Design review of a minibinder for a LysR family regulator

The target is a LysR family transcriptional regulator from Roseobacteraceae, possibly a single domain of the full protein. Its site is a mostly helical surface with both nonpolar and basic side chains, together with the start of the chain.

Target sequence: MDITLIKTFIEVANTGSFVAARDRLFVTQSAISLRIQRLEGSLGHQLFTRSKAGAVLTAEGQQFEPYALSLLKVWEEARQKIQFLMAMSVRLASAHNIRSGRVWGFAGSMPYRSRCRN

Starting binder, 78 residues with three helices: SKPTLEDVSAVFTKAEVEAMFNEAESAAKDLEKLLKIYENLPDGSPEMYEEILEARNEAKRLMYMFSYYLDLFEEAEQ

Co-folded model of the target and the binder:
């Protein structure tokens, strides 16, 4: 089960429409349909029915939705924490390089005058 | 070479480093739970499993790095 399939399921469930989910996810409608079919095949159940109002959750879809939301929430929150912490580690690395570079730049940058006198 | 206490303390307080360690630890624990879920799924995507594993490993690397920085603050307090 792919997190991309989970995201797609949640967008269709939230919007009630494969077209609206397509627009929000910036993919083709055939990609949306394929992802939902793959998820349904993986679970062995249909999760949506089509109606004039759009896409409606089946009983199985309603049971799956809170599980899907929990998985997506945990993944997205962990990804956001890691991205933030990586940015903080880059700030530390930059501060270290600047302090090291200033010491080297001051001490080593001006022997050039000796070479210029011919 | 590794940042010194002077490097770290110029950018962050001890409390901020401790908070970042806790965030990294929390992310690693949550990703471990996701790995166990994916290990038990008969149709789990190998590509997604590898993504979760890579994220967990990065969270652990960050956790150990911030633990090292916390030790620098604590050693200076001795």
């Amino acid at each position: 089960m792919d997190i991309t399939l989970i995201k797609t399921f949640i967008e269709v469930a939230n919007t009630g429409s494969f077209v609206a989910a397509r627009d929000r996810l910036f993919v083709t409608q055939s990609a949306i349909s394929l992802r939902i079919q793959r998820l349904e095949g993986s679970l062995g159940h249909q999760l949506f029915t089509r109606s004039k109002a759009g896409a409606v959750l089946t009983a199985e879809g309603q049971q799956f939705e809170p599980y899907a939301l929990s998985l997506l929430k945990v993944w997205e929150e962990a990804r956001q924490k890691i991205q933030f912490l990586m940015a903080m580690s880059v700030r530390l690395a930059s501060a270290h390089n600047i302090r090291s570079g200033r010491v080297w730049g001051f001490a080593g940058s001006m022997p050039y005058r000796s070479r210029c006198r011919n | 070479s590794k940042p010194t206490l002077e490097d770290v303390s110029a950018v962050f307080t001890k409390a901020e480093v401790e908070a970042m360690f806790n965030e990294a630890e929390s992310a690693a624990k949550d990703l471990e739970k996701l790995l166990k879920i994916y290990e038990n799924l008969p149709d789990g995507s190998p590509e997604m499993y590898e993504e979760i594993l890579e994220a967990r490993n990065e969270a652990k690397r960050l956790m150990y790095m911030f633990s090292y920085y916390l030790d620098l603050f604590e050693e200076a307090e001795q």

All structures and binding effects here are inferred by computation, and none is an experimental observation. Each trial edits the baseline, meaning the best design so far, and is compared with it.

Trial 1. The sequence containing Leu31Ala is predicted to bind the target more loosely. Leu31, in the binder's second helix, rests against target Trp75 and Ala78, whereas alanine keeps no steady contact. Binder Ala27 also loses target Ala78, and binder Asp30 gains a salt bridge to target Lys81 but comes near the like-charged target Glu77. A methyl group is probably too short to cover this nonpolar patch. The starting design remains the baseline.

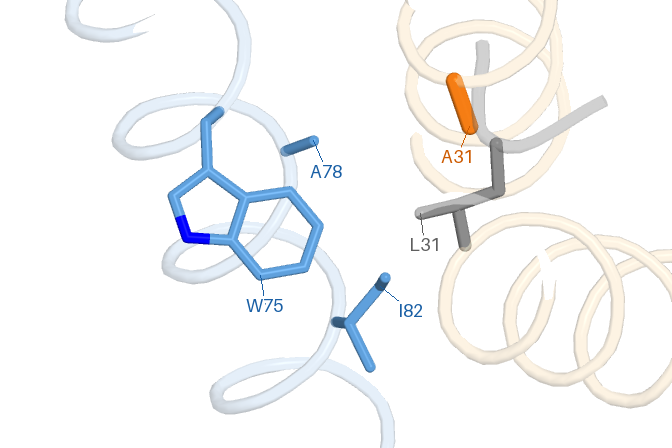
Leu31Ala beside target Trp75, Ala78 and Ile82, with the old side chain gray, the new one orange and the target's residues blue. Here and below, any dashes link polar atoms that lie close in one sampled model; a bond that most other predictions lack is treated as absent in the text.

Trial 2. Following Glu23Asp, predicted binding is essentially unaltered. In the binder's second helix, Glu23 lies against target Lys81 and Leu85 and forms a salt bridge with the lysine. The shorter aspartate reaches only Leu85, which suggests that the salt bridge contributes little. The edit is not kept.

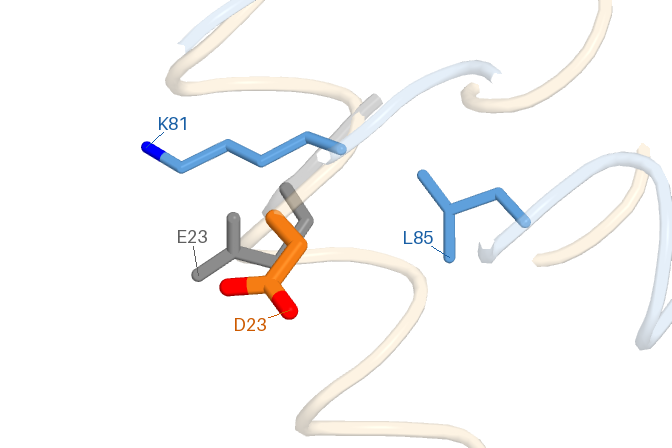
Glu23Asp with target Lys81 and Leu85.

Trial 3. In the variant with Phe12Trp, Ala27Tyr, Met48Trp and Met65His, predicted recognition of the target is far poorer. In the baseline, binder Phe12 meets target Met88 and Arg91, Ala27 meets target Ala78 and Lys81, Met48 meets target Ile3 and Trp75, and Met65 meets target Ser89. The variant cannot be placed reliably, so its contacts are unknown. Larger rings may crowd the interface, but no one edit can be blamed. All are dropped.

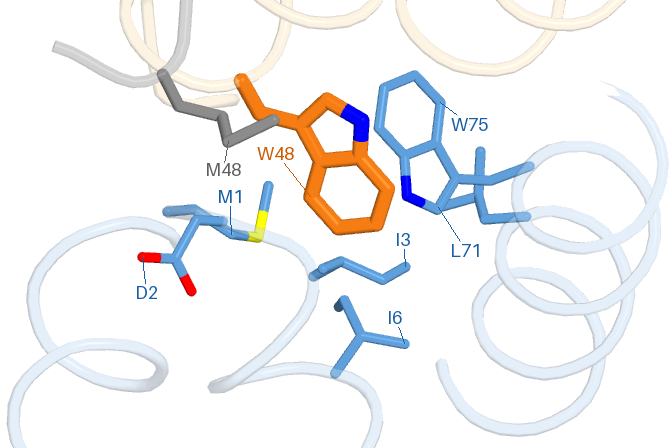
Met48Trp with target Met1, Asp2, Ile3, Ile6, Leu71 and Trp75.

Trial 4. According to the structural model, Asp43Glu leaves binding about the same. Asp43, in the loop between the binder's second and third helices, touches target Ser42 and makes a backbone-to-backbone hydrogen bond with target Met1. Glu43 instead hydrogen-bonds to Ser42 through its backbone. One polar contact seems to substitute for another, and the baseline stands.

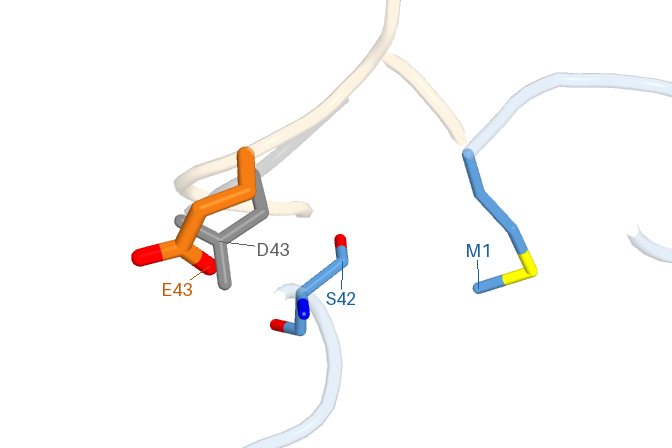
Asp43Glu with target Met1 and Ser42.

Trial 5. The sequence containing Asp7Glu, Ala19Asp, Ala27Val and Met48Gln is predicted to bind about as tightly as the baseline. In the binder's first helix, Glu7 preserves the hydrogen bond to target His96 and the salt bridge to target Arg99. Binder position 19 has no steady contact before or after, while Val27 adds target Ile82 to its neighbors. Binder Gln48 gives up target Trp75, which binder Glu51 picks up, and hydrogen-bonds to the backbone of target Ile3. Binder Ser26 loses its hydrogen bond to target Lys81. Gains and losses may cancel, and the set is not kept.

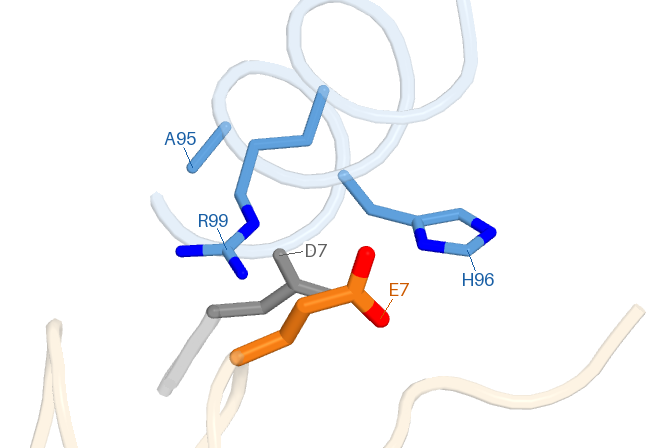
Asp7Glu with target Ala95, His96 and Arg99.

Trial 6. Following Val8Leu, modelled binding is little changed. Either side chain, in the binder's first helix, sits against target Leu92, and binder Pro3 now touches that leucine too. Valine apparently supplies enough nonpolar surface already, and it stays in the baseline.

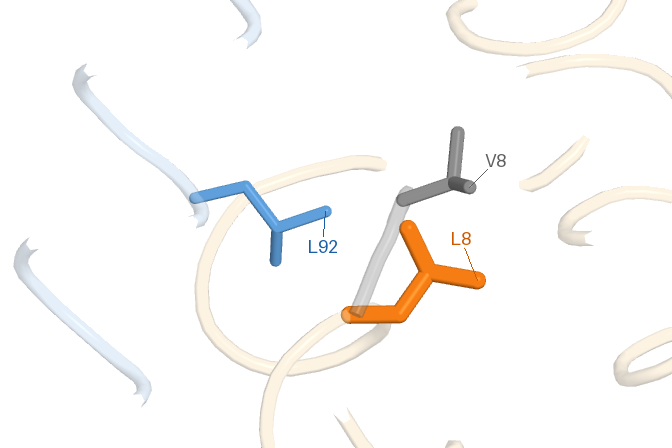
Val8Leu with target Leu92.

Trial 7. In the Asp7Phe variant, predicted recognition of the target is poorer. The ring lies against target His96 and Arg99 but cannot reproduce the aspartate's hydrogen bond and salt bridge. Binder Ser1 also loses its hydrogen bond to target His96, and binder Val8 leaves target Leu92. Since glutamate preserves the polar contacts in trial 5, this spot appears to prefer a carboxylate. Asp7 is retained.

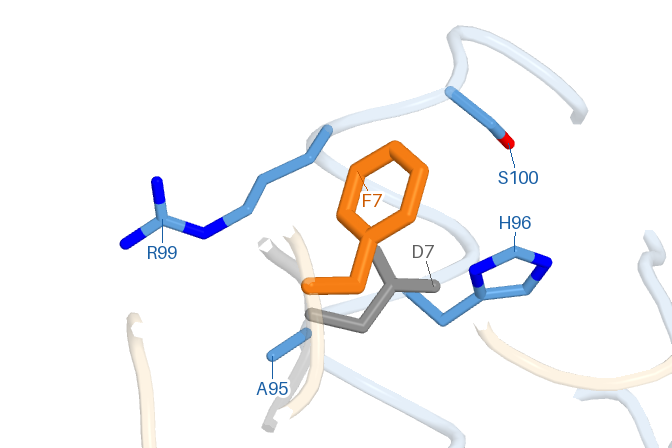
Asp7Phe with target Ala95, His96, Arg99 and Ser100.

Trial 8. According to the structural model, Pro3Gln has little effect on binding. Pro3, ahead of the binder's first helix, rests on target His96, while glutamine only grazes target Arg99. Binder Ser1 and Asp7 lose hydrogen bonds to target His96, and binder Glu6 loses its salt bridge to target Arg99. In exchange, binder Tyr69 hydrogen-bonds to target His96 and binder Phe66 reaches target Leu92. This end seems able to rearrange at little cost. The baseline is unchanged.

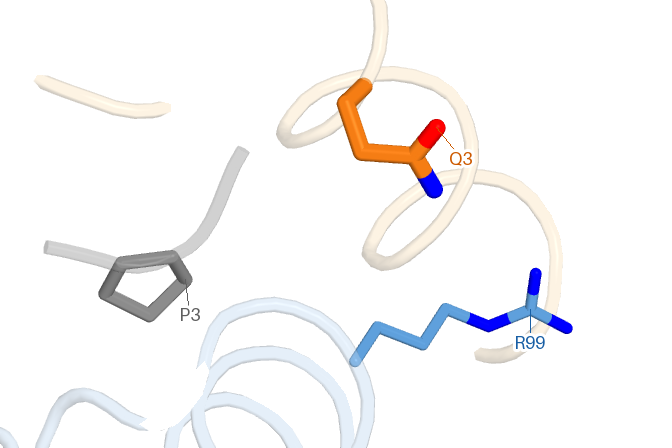
Pro3Gln near target Arg99, with the old binder laid onto the new pose.

Trial 9. The sequence containing Met48Gln is predicted to bind the target more tightly. Met48, in the binder's third helix, touches target Ile3 and Trp75. Glutamine stays against Ile3 and adds a hydrogen bond to its backbone, while binder Glu51 takes over the contact with Trp75. An amide likely suits this spot because backbone groups near a chain end often lack partners. The same edit brings no net gain in trial 5, so its companions there probably offset it. This variant becomes the baseline.

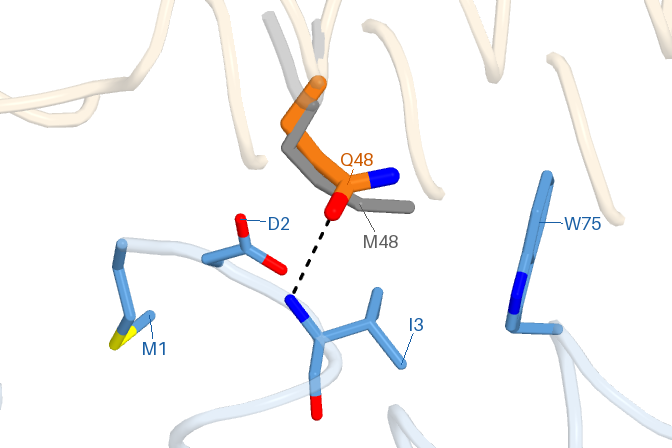
Met48Gln with target Met1, Asp2, Ile3 and Trp75.

Trial 10. Following Phe12Gln, Ala24Gly, Leu31Tyr and Glu58Asp, predicted binding is greatly reduced. Binder position 12 moves from target Met88 to Leu92, and position 24 still only brushes target Leu85. Binder Tyr31 touches target Ala78 and Ile82 but misses Trp75, while binder Asp58 leaves target Ile82 and Met86 for Phe106. Binder Glu23 also loses its salt bridge to target Lys81. Disrupted nonpolar packing and a helix loosened by glycine are plausible causes that this trial cannot separate. The edits are discarded.

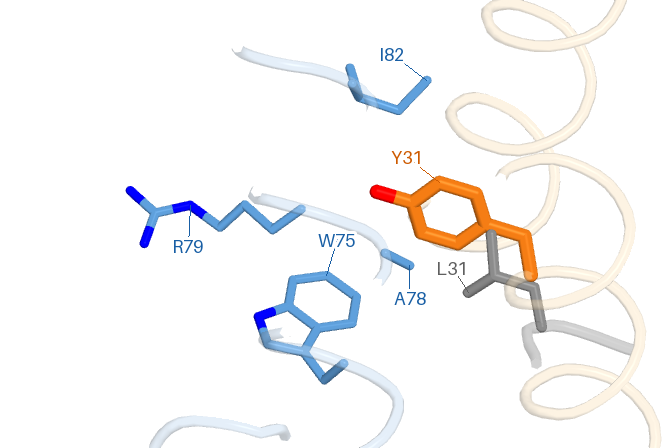
Leu31Tyr with target Trp75, Ala78, Arg79 and Ile82.

Trial 11. In the Glu23Ile variant, predicted recognition of the target is intact. Isoleucine lies against target Lys81 and Leu85, as glutamate does, but forms no salt bridge. Together with trial 2, this suggests that binder position 23 needs no negative charge. With no clear gain, the edit is not adopted.

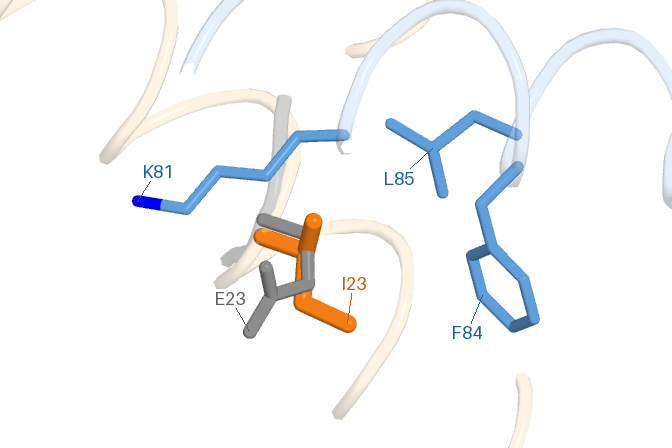
Glu23Ile with target Lys81, Phe84 and Leu85.

Trial 12. According to the structural model, combining Glu23Lys, Leu31Met, Leu41Met and Phe66His increases binding. Binder Lys23 keeps target Lys81 and Leu85 and extends to Phe84, while binder Asp30 now supplies the salt bridge to Lys81. Binder Met31 holds target Trp75 and Ala78 and adds Arg79. In the binder's loop, Met41 touches target Met1 as leucine does, and in its third helix, His66 has only a glancing contact with target Leu85, on which phenylalanine rests. Long, flexible side chains may fit the target helix better, although no edit is isolated. All four enter the baseline.

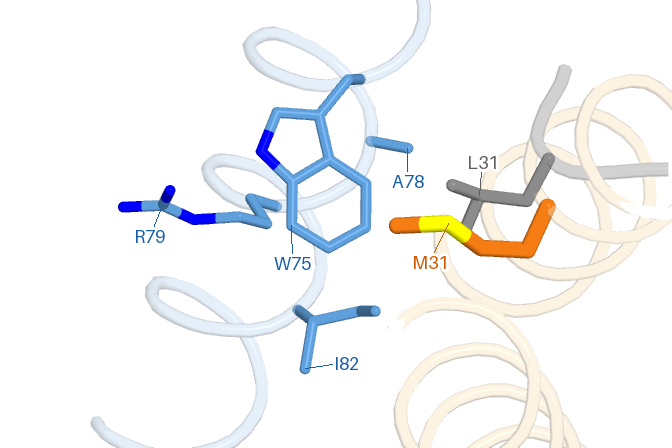
Leu31Met with target Trp75, Ala78, Arg79 and Ile82.

Trial 13. The sequence containing Lys23Gly, Asp43Thr, Glu51Met and Asn57Trp is predicted to bind far more loosely. Binder Gly23 loses target Phe84 and scarcely reaches Lys81 and Leu85. Binder Thr43 keeps the backbone bond to target Met1 and adds contact with Ser42, and binder Met51 stays on target Trp75. Binder Trp57 skims target Met110 and Tyr112, where asparagine has no steady contact. Elsewhere, binder Asp7 loses its salt bridge to target Arg99. Glycine is a reasonable suspect, since it removes packing and favors helices poorly, but it is not tested alone. None of the edits is kept.

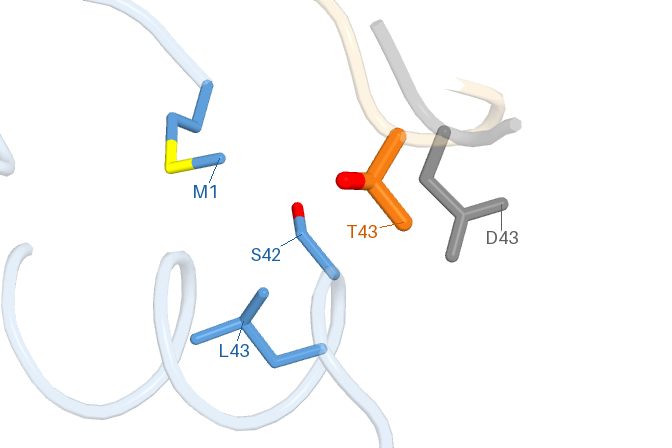
Asp43Thr with target Met1, Ser42 and Leu43.

Trial 14. Following Phe12His, Glu51Leu, Ala55Ile and Leu62Ala, predicted binding is sharply reduced. In the baseline, binder Phe12 covers target Met88, Glu51 lies on target Trp75, Ala55 just reaches target Ile82, and Leu62 covers target Leu85. No dependable arrangement emerges for the variant. Lost nonpolar surface at binder positions 12 and 62, or crowding at 55, could be responsible. The baseline holds.

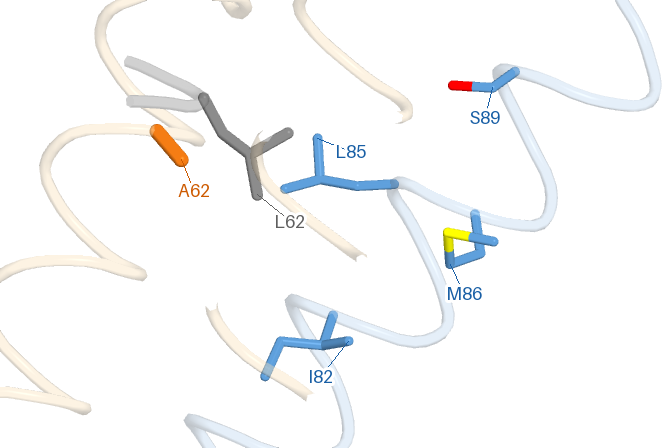
Leu62Ala with target Ile82, Leu85, Met86 and Ser89.

Trial 15. In the Ala27Thr variant, predicted recognition of the target is much poorer. Ala27, in the binder's second helix, nestles against target Lys81 and Ile82. Threonine keeps only Ile82, and the binder shifts: its Lys23 leaves target Lys81, its Met31 leaves target Trp75, and its Asp7 loses the salt bridge to target Arg99. The similarly sized valine causes no such drop in trial 5, so a hydroxyl in a snug nonpolar spot may be the problem, though the surrounding sequence differs. Alanine stays.

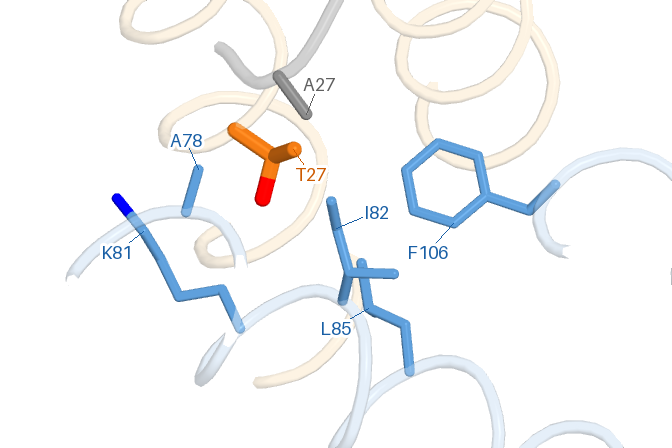
Ala27Thr with target Ala78, Lys81, Ile82, Leu85 and Phe106.

Trial 16. According to the structural model, combining Lys23Glu, Ala24Ile, Asp30Ala and Glu54Asp greatly decreases binding. In the baseline, binder Lys23 spans target Lys81, Phe84 and Leu85, and binder Asp30 touches target Val74 and Ala78 while pairing with Lys81. Binder Ala24 and Glu54 lightly touch target Leu85 and Tyr112, respectively. The variant's placement is too uncertain for contacts to explain the result. Earlier baselines accommodate Glu23, so bulk at position 24 or the loss of Asp30 may matter more. The set is dropped.

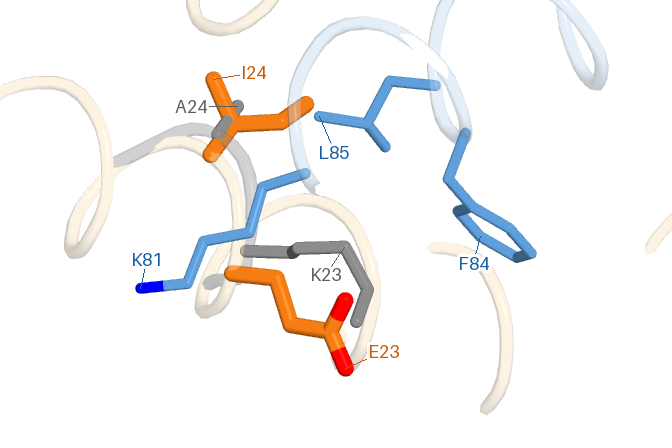
Lys23Glu and Ala24Ile near target Lys81, Phe84 and Leu85, with the variant laid onto the earlier design's pose.

The best design is the trial 12 variant, carrying Glu23Lys, Leu31Met, Leu41Met, Met48Gln and Phe66His. It is predicted to bind far better than the starting design, and its interface is modelled with confidence.

Final sequence: SKPTLEDVSAVFTKAEVEAMFNKAESAAKDMEKLLKIYENMPDGSPEQYEEILEARNEAKRLMYMHSYYLDLFEEAEQ

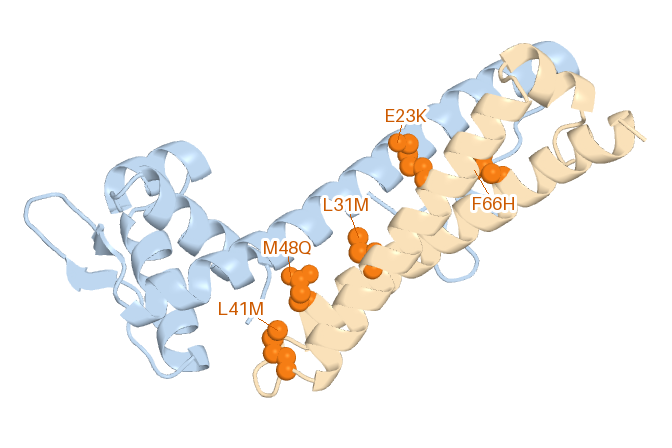
The whole final complex, with the target pale blue, the binder pale orange and the side chains that differ from the start as orange spheres.

The predictions favor nonpolar coverage of the target from Trp75 to Leu92, with polar contacts at either end of the interface. Single edits support a long nonpolar side chain at binder position 31 against target Trp75 and Ala78, and a small nonpolar one at 27 beside target Lys81 and Ile82. They also support glutamine at binder position 48 for the backbone of target Ile3, and an acid at 7 for target His96 and Arg99. Binder position 23 accepts varied chemistry as it lies against target Leu85, while 3, 8 and 43 tolerate the single edits tried.

The predictions disfavor alanine at binder position 31, threonine at 27 and phenylalanine at 7. On weaker evidence, drawn only from combined edits, they favor keeping binder Phe12 on target Met88, binder Leu62 on target Leu85 and binder Asp30 near target Lys81, and avoiding glycine in the second helix or several bulky additions at once.